# Reshaping a minibinder for an archaeal JAB domain-containing protein

The target was a JAB domain-containing protein from Archaea.

Target sequence: MKKEIIVDKKKTKTLIKDSKSIRKEFLSLYTKACEEGKEEADFFHNVLKHLYGTEQQISNIRKMDGLEDSEFPRYLMSSKLIHDLFDYLVEDDEIEKMCQCTGVVDEKTNTIVPTEILKLGMSQRSSIYVKGDRRSINNTYSQLDDYLHSIVIQGHRHPGSGPGATQPSSIDLRNHKDMEMCYPVIGIIFVKGGYFRFFSSDDKFEIEIYGTINGKEVVKVDDRTYRIQDVN

Starting binder sequence: MDFDELAEEIQELYDSPENSKSKEEYQEQKVKVMRKIFKMFRKVDNDDDSDDEERLDNLLVVIHLAKALLAFFKGEFGNPKSFKDLFE

Backbone model:
């Protein structure tokens, strides 16, 4: 009896769908709490982690029963967000900074669209910036009831310059793997000179960068490394 | 798992805006309930002993607890429904 337990495919789909719906609501609460500097932000973050962990456990059960997920996630990155990340993270000082981005996950196409920088404890300026950027994209995402919201980017700055300085350390990779257990997240490392690199623990993702700033596209340097033009 | 006991404590918190003795007492009860929910989440995450069917049932408990918390934070505590009804 125990050897041939068959997992109900409809039950597991329903559980995943319910968990993702609730996680979308908690992401909104988390984002607002961060912008307002409220202490509840840590609690909302922990709820998000547990709901994502729940989805991963259900996905692992489905995988063992041959109800597999599909291909690598594809990140659709705007040039504007990339420039905003660079401007936030890379200043003239050598102080290392980090941030996260929230975004939309489209389960049907396995596509992830980072949209906003989450600036913990800096709510007033972040709120104005987020609202202004959101108007230009709101029509595209006005169907957000059909999409999942999540933390999707972990960004940080490395000291130094040039494309070699964007290499993640073994510590960076280990920390990112821990975060991947909680979120559908990739890492980005920025350095002076406008170089940046995408990474994950298993390198199983795809990137598409779109749009321009001042008429110029981001330039691809190698498989995972890119450069913003006309920045120092 | 002690879900029935936790559900009763969540219901007491749900009813508390009308029965609170002070803002400090309400905040303390809120924190206490949230800690218990977090402990329940960790118990489910760390469960090595359940088969897949039992694990799915426990994961359903996590989802229902999160749904109850969401109702609390969205200001839906004017609804007198029992939290136990969420799991029938």

Every structure here was predicted, and every effect on binding was a computational judgment of the modelled interface, not a measurement.

## The binder's second and third helices

Following D52W+I63Y+L69V, our first candidate was predicted to bind far worse than the baseline, the starting design. These positions all lay on the binder's third helix, where D52 had rested against target I61, I63 against target L15, S19 and T54, and L69 against target F43. The mutant could not be placed reliably. Crowding by the new rings was a plausible cause, although no mutation was tested alone.

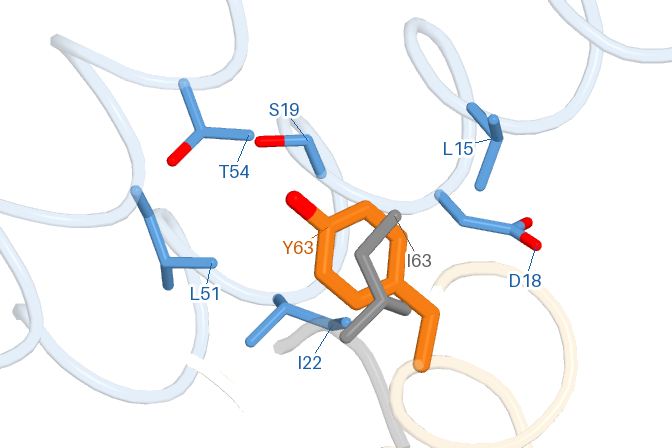
I63Y near target L15, S19 and T54, with the old side chain in gray, the new one in orange and target residues in blue. Each close-up shows one of several predicted models, with close polar atoms joined by dashes; the description keeps to bonds found in a majority of the models.

Judged against the baseline, F38A+R42L+D52Y conferred greatly diminished predicted binding. On the binder's second helix, F38 had lain against target N46 and H50, whereas alanine touched only target F43. L42 lost the arginine's faint contact with target H50. Y52 kept target I61 and added V7, so I suspected that the loss of bulk at 38 outweighed that gain.

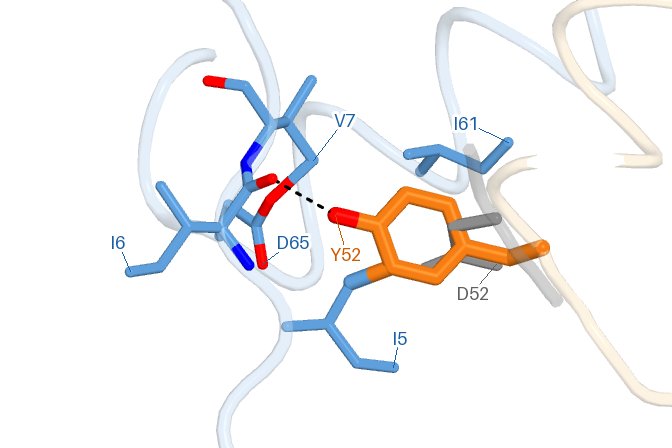
D52Y beside target V7, I61 and D65.

For L56F+L59T+L70N, the computed verdict was a steep drop in affinity. Binder L56 had nestled among target V7, T12, L15, I58 and I61, L59 against target T54, Q57 and I58, and L70 against target E25 and F26. No dependable complex emerged. Swapping these leucines for a rigid ring and smaller polar groups probably disrupted hydrophobic packing along the helix.

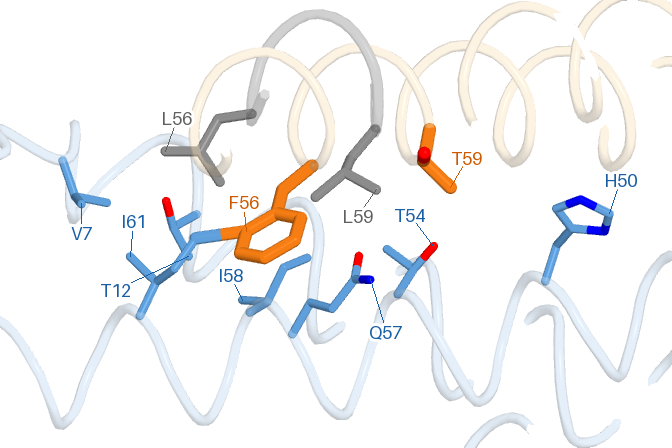
L56F and L59T among target V7, T12, T54, Q57, I58 and I61.

With Y14I+F41M+D52P, we expected the target to be bound less well than by the baseline. Position 14, on the binder's first helix, made no lasting target contact in either form. M41 leaned on target H50 as the phenylalanine had, and P52 moved from target I61 to I5. These modest differences did not explain the decline.

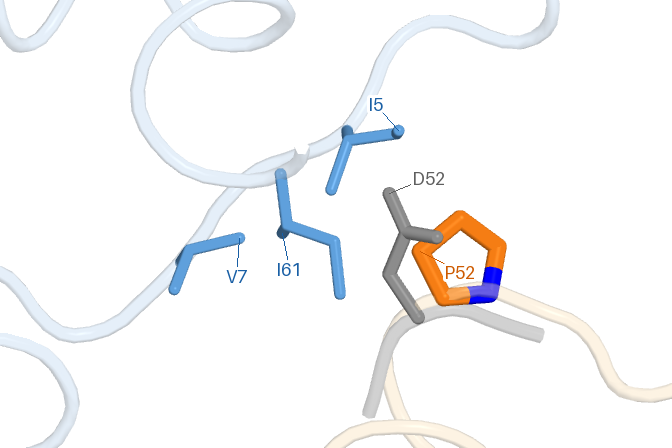
D52P near target I5, V7 and I61.

## Around target K11, L15 and I58

Compared with the baseline, L56Q sharply weakened modelled binding. Here the cost belonged to a single mutation. The binder's leucine had occupied the largely nonpolar patch around target V7, L15, I58 and I61, and with glutamine the binding mode became uncertain. The likely lesson was that an amide, which needs hydrogen-bond partners when buried, suited this patch poorly.

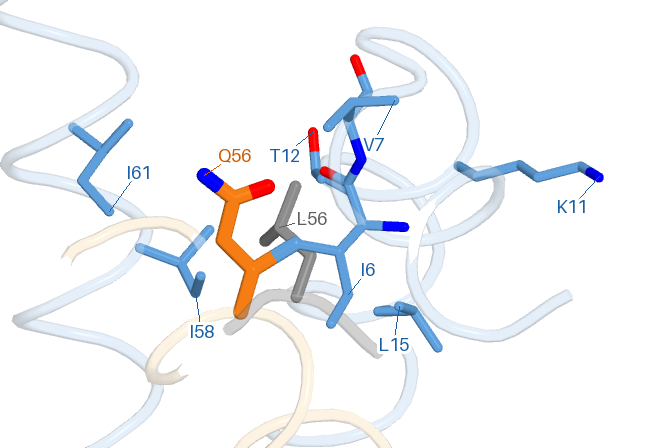
L56Q amid target V7, T12, L15, I58 and I61.

The prediction for F41M+R42H+L60I was essentially unchanged affinity. Binder M41 still touched target H50, and H42 only grazed it, as the arginine had. I60 kept target L15 and also reached I5 and V7. The binder shifted, bringing its F83 onto target E40 and its L86 onto target F43, while its D52 left target I61. The extra contacts brought no net benefit, and we kept the baseline.

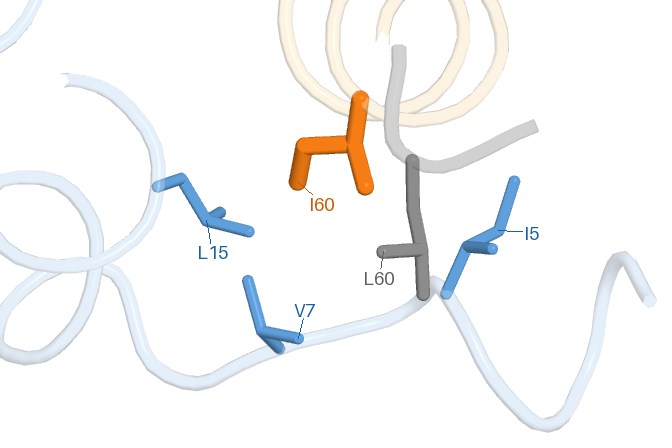
L60I with target I5, V7 and L15.

After F41E+L56Y+A66K+L69E, predicted binding fell below the baseline's. Binder E41 stayed against target H50, but Y56 lost target L15, and E69 merely brushed target F43, on which the leucine had rested. K66 extended beyond the alanine's partner, target L51, to reach V47 and hydrogen-bond with H50. The whole binder moved, perhaps because charged and larger side chains fitted these mostly nonpolar surfaces badly.

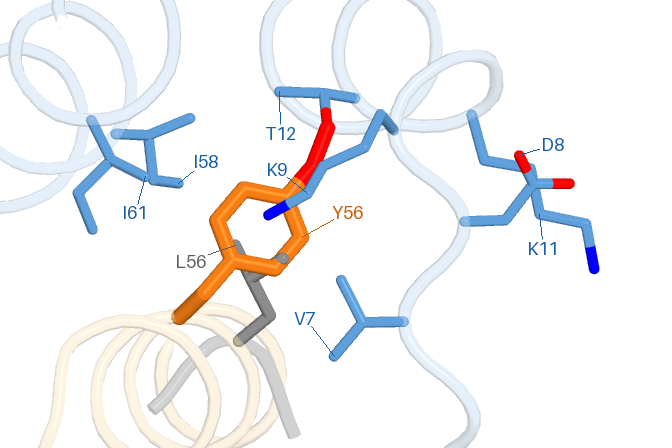
L56Y near target V7, T12, I58 and I61.

Relative to the baseline, L60E improved predicted binding. The binder's leucine had simply packed against target L15. Glutamate preserved that contact and added a salt bridge to target K11. It seemed well suited to the edge of a hydrophobic patch, offering methylene groups for packing and a carboxylate for the nearby lysine. This candidate became the baseline.

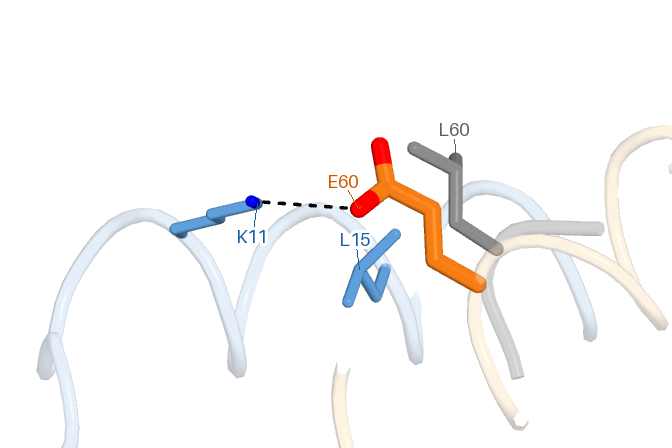
L60E alongside target K11 and L15.

## Along the third helix and its neighbors

K67R+G75R+F87R was computed to enhance affinity. Binder K67 had touched target I22, and arginine did so too while forming a salt bridge with target D18. Position 75 remained free of persistent contacts, and R87, in a loop, came near the like charge of target K38. Meanwhile, the unchanged binder F77 settled against target L29, A33 and F44. Either the bridge or that packing could have helped, and we carried all three mutations forward.

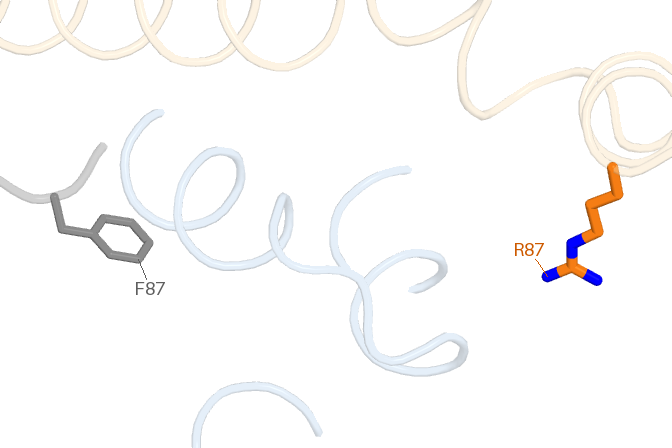
F87R, with the old binder laid onto the new pose and no target residue close enough to be drawn.

Following L56G+E60D+K74E, the target was predicted to be bound far more weakly than by the new baseline. No trustworthy arrangement was found, so we could only reason from the old contacts. Glycine removed the binder side chain lying against target I58 and I61, aspartate shortened the reach toward target K11, and E74 reversed the charge that had paired with target E25.

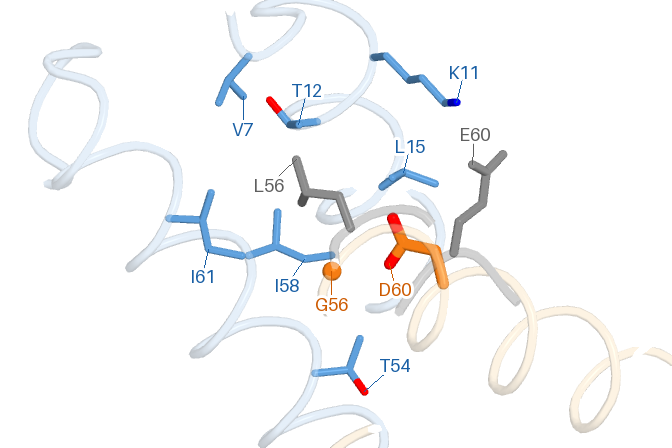
L56G and E60D laid onto the earlier design's pose, near target K11, L15, I58 and I61.

Set against the baseline, F38I+R42T+L56I+F77Y strengthened modelled binding. Binder I38 held target F43 and N46 but released V47, and T42 still only skimmed target H50. I56 retained target T12, I58 and I61 while giving up V7. Y77 preserved the ring's packing on target L29, K32, A33, K38 and F44, and added a hydrogen bond to target E40.

Elsewhere, binder I37 met target F43 and binder D57 paired with target K11. The tyrosine hydroxyl was an attractive explanation, but it was not isolated. All four mutations entered the baseline.

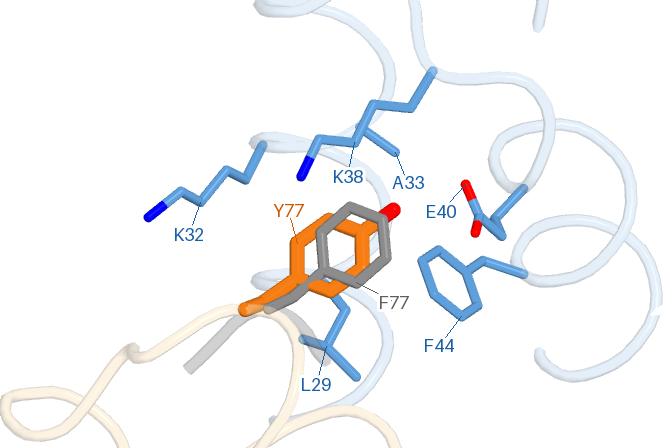
F77Y among target L29, K32, A33, K38, E40 and F44.

## Near target H50, Q57 and I61

D52P, on its own, came out neutral for predicted affinity. The binder's aspartate had touched target I61 while sitting near the like-charged target D65. Proline removed that charge and touched target I6 instead. Any relief from repulsion may have been offset by the lost contact, or both may have mattered little. We retained D52.

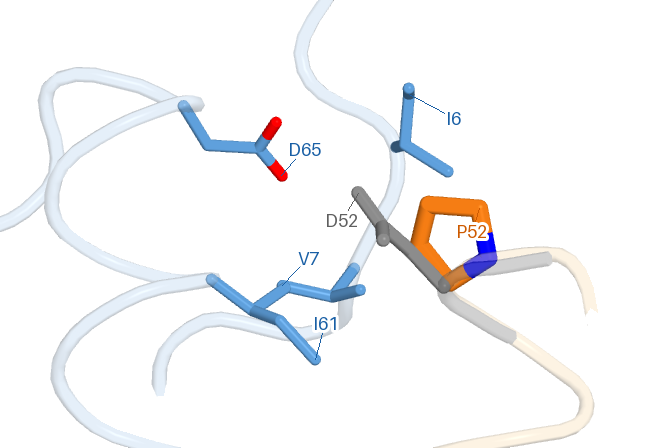
D52P near target I6, I61 and D65.

With R55K, the target was expected to be bound about as well as by the baseline. Lysine reproduced the binder arginine's hydrogen bond to target Q57 and its packing on target I61. Either long side chain with a hydrogen-bond donor at its tip apparently sufficed, and R55 stayed.

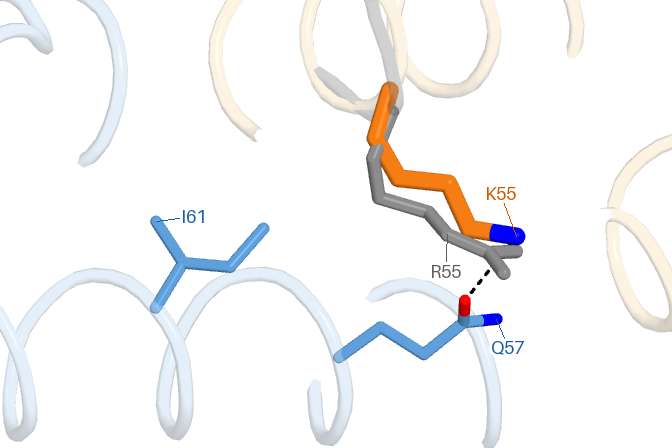
R55K beside target Q57 and I61.

Judged against the baseline, D45L made no appreciable difference to predicted binding. The binder's aspartate had hydrogen-bonded to target H50 and Q57. Leucine instead packed on target H50 and G53, with a backbone hydrogen bond to Q57. Binder T42 gained a backbone bond to target H50, while binder L59 lost target Q57. This looked like an even trade, so we kept D45.

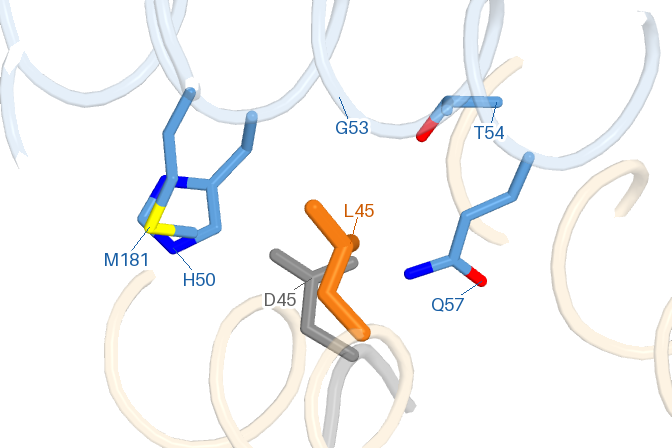
D45L near target H50, G53 and Q57.

## Around target F26, F43 and F44

For D52N+R55E+A66Y+L70V, the computed outcome was a large loss of affinity. Binder N52 kept target I61, but E55 lost it, along with the hydrogen bond to target Q57. Y66 spread from target L51 onto I22, F26 and V47 and hydrogen-bonded to H50, while the shorter V70 let go of target I22. Binder D45 lost its hydrogen bonds, and I56 left target I61. The bulky tyrosine may have pried the helix away, though the charge reversal at 55 was also suspect.

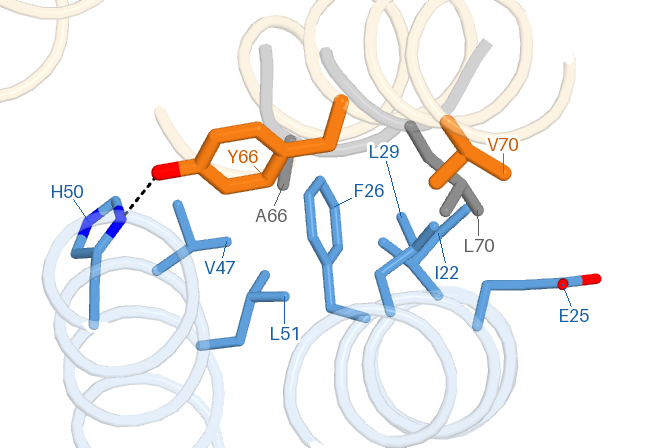
A66Y and L70V among target I22, E25, F26, V47, H50 and L51.

After F41L+L70V+Y77W, modelled binding was weaker than the baseline's. Binder L41 kept target H50 and added V47, while V70 again lost target I22. W77 covered much the same surface as the tyrosine but made no hydrogen bond to target E40. That missing bond and the reduced reach at 70 were both reasonable explanations.

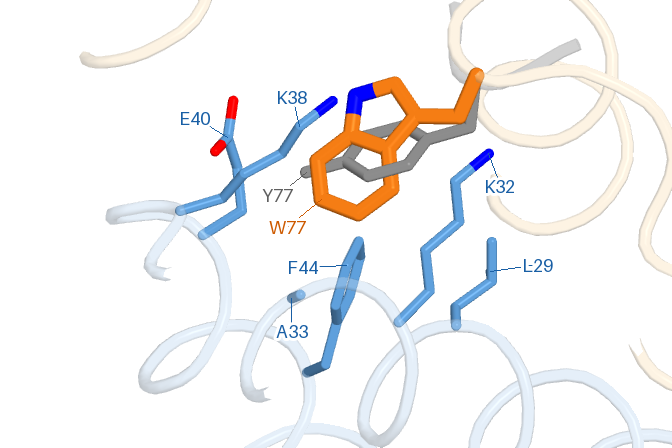
Y77W against target L29, K32, A33, K38, E40 and F44.

Compared with the baseline, F41L+R55Y+E60R+F73L greatly reduced predicted binding. The complex could not be modelled with confidence. Previously, binder F41 had touched target H50, R55 had bonded to target Q57, and F73 had packed on target E40, F43 and F44. Losing ring contacts could have hurt, as could placing a positive charge at 60, where glutamate had paired with target K11.

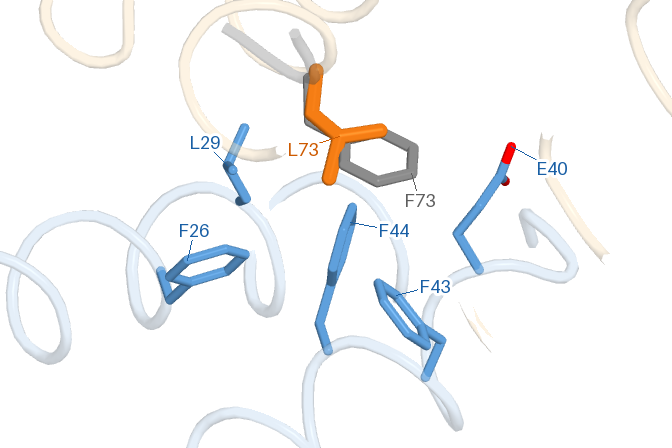
F73L laid onto the earlier design's pose, near target E40, F43 and F44.

## What this target wanted from a binder

The best design was the eleventh candidate, which carried F38I+R42T+L56I+L60E+K67R+G75R+F77Y+F87R relative to the start. It had a confidently modelled interface and was predicted to bind far better than the starting design.

Final binder sequence: MDFDELAEEIQELYDSPENSKSKEEYQEQKVKVMRKIIKMFTKVDNDDDSDDEERIDNLEVVIHLARALLAFFKREYGNPKSFKDLRE

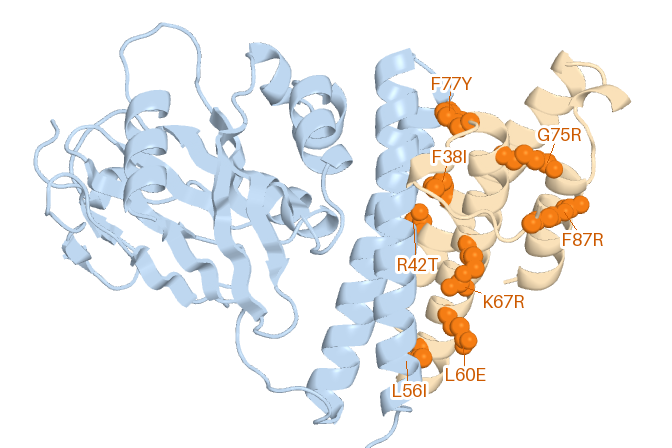
The whole final complex, with the target in pale blue, the binder in pale orange and side chains differing from the start as orange spheres.

The predictions favored a nonpolar stripe along the binder's third helix. That meant leucine or isoleucine at 56 against target I58 and I61, followed by L59, I63, a small A66, L69 and L70. Aromatic rings at 73 and 77 covered the region around target F44, with Y77 also bonding to target E40. From the second helix, binder M34, I37 and I38 packed on target F43, and F41 on target H50.

Along the edges, the predictions favored complementary charges: binder D57 and E60 for target K11, R67 for target D18, K74 for target E25, and K30 for target E40. Of these, only E60 was shown to help by itself. There was some freedom elsewhere, since leucine at binder 45, proline at 52 and lysine at 55 were each tolerated.

The clearest thing to avoid was a polar side chain such as glutamine at binder 56. The predictions also disfavored candidates with glycine or rings at 56, bulk at 63 or 66, shorter side chains at 70, or reversed charges at 55, 60 or 74. Those warnings came from combined mutations, so I held them more loosely.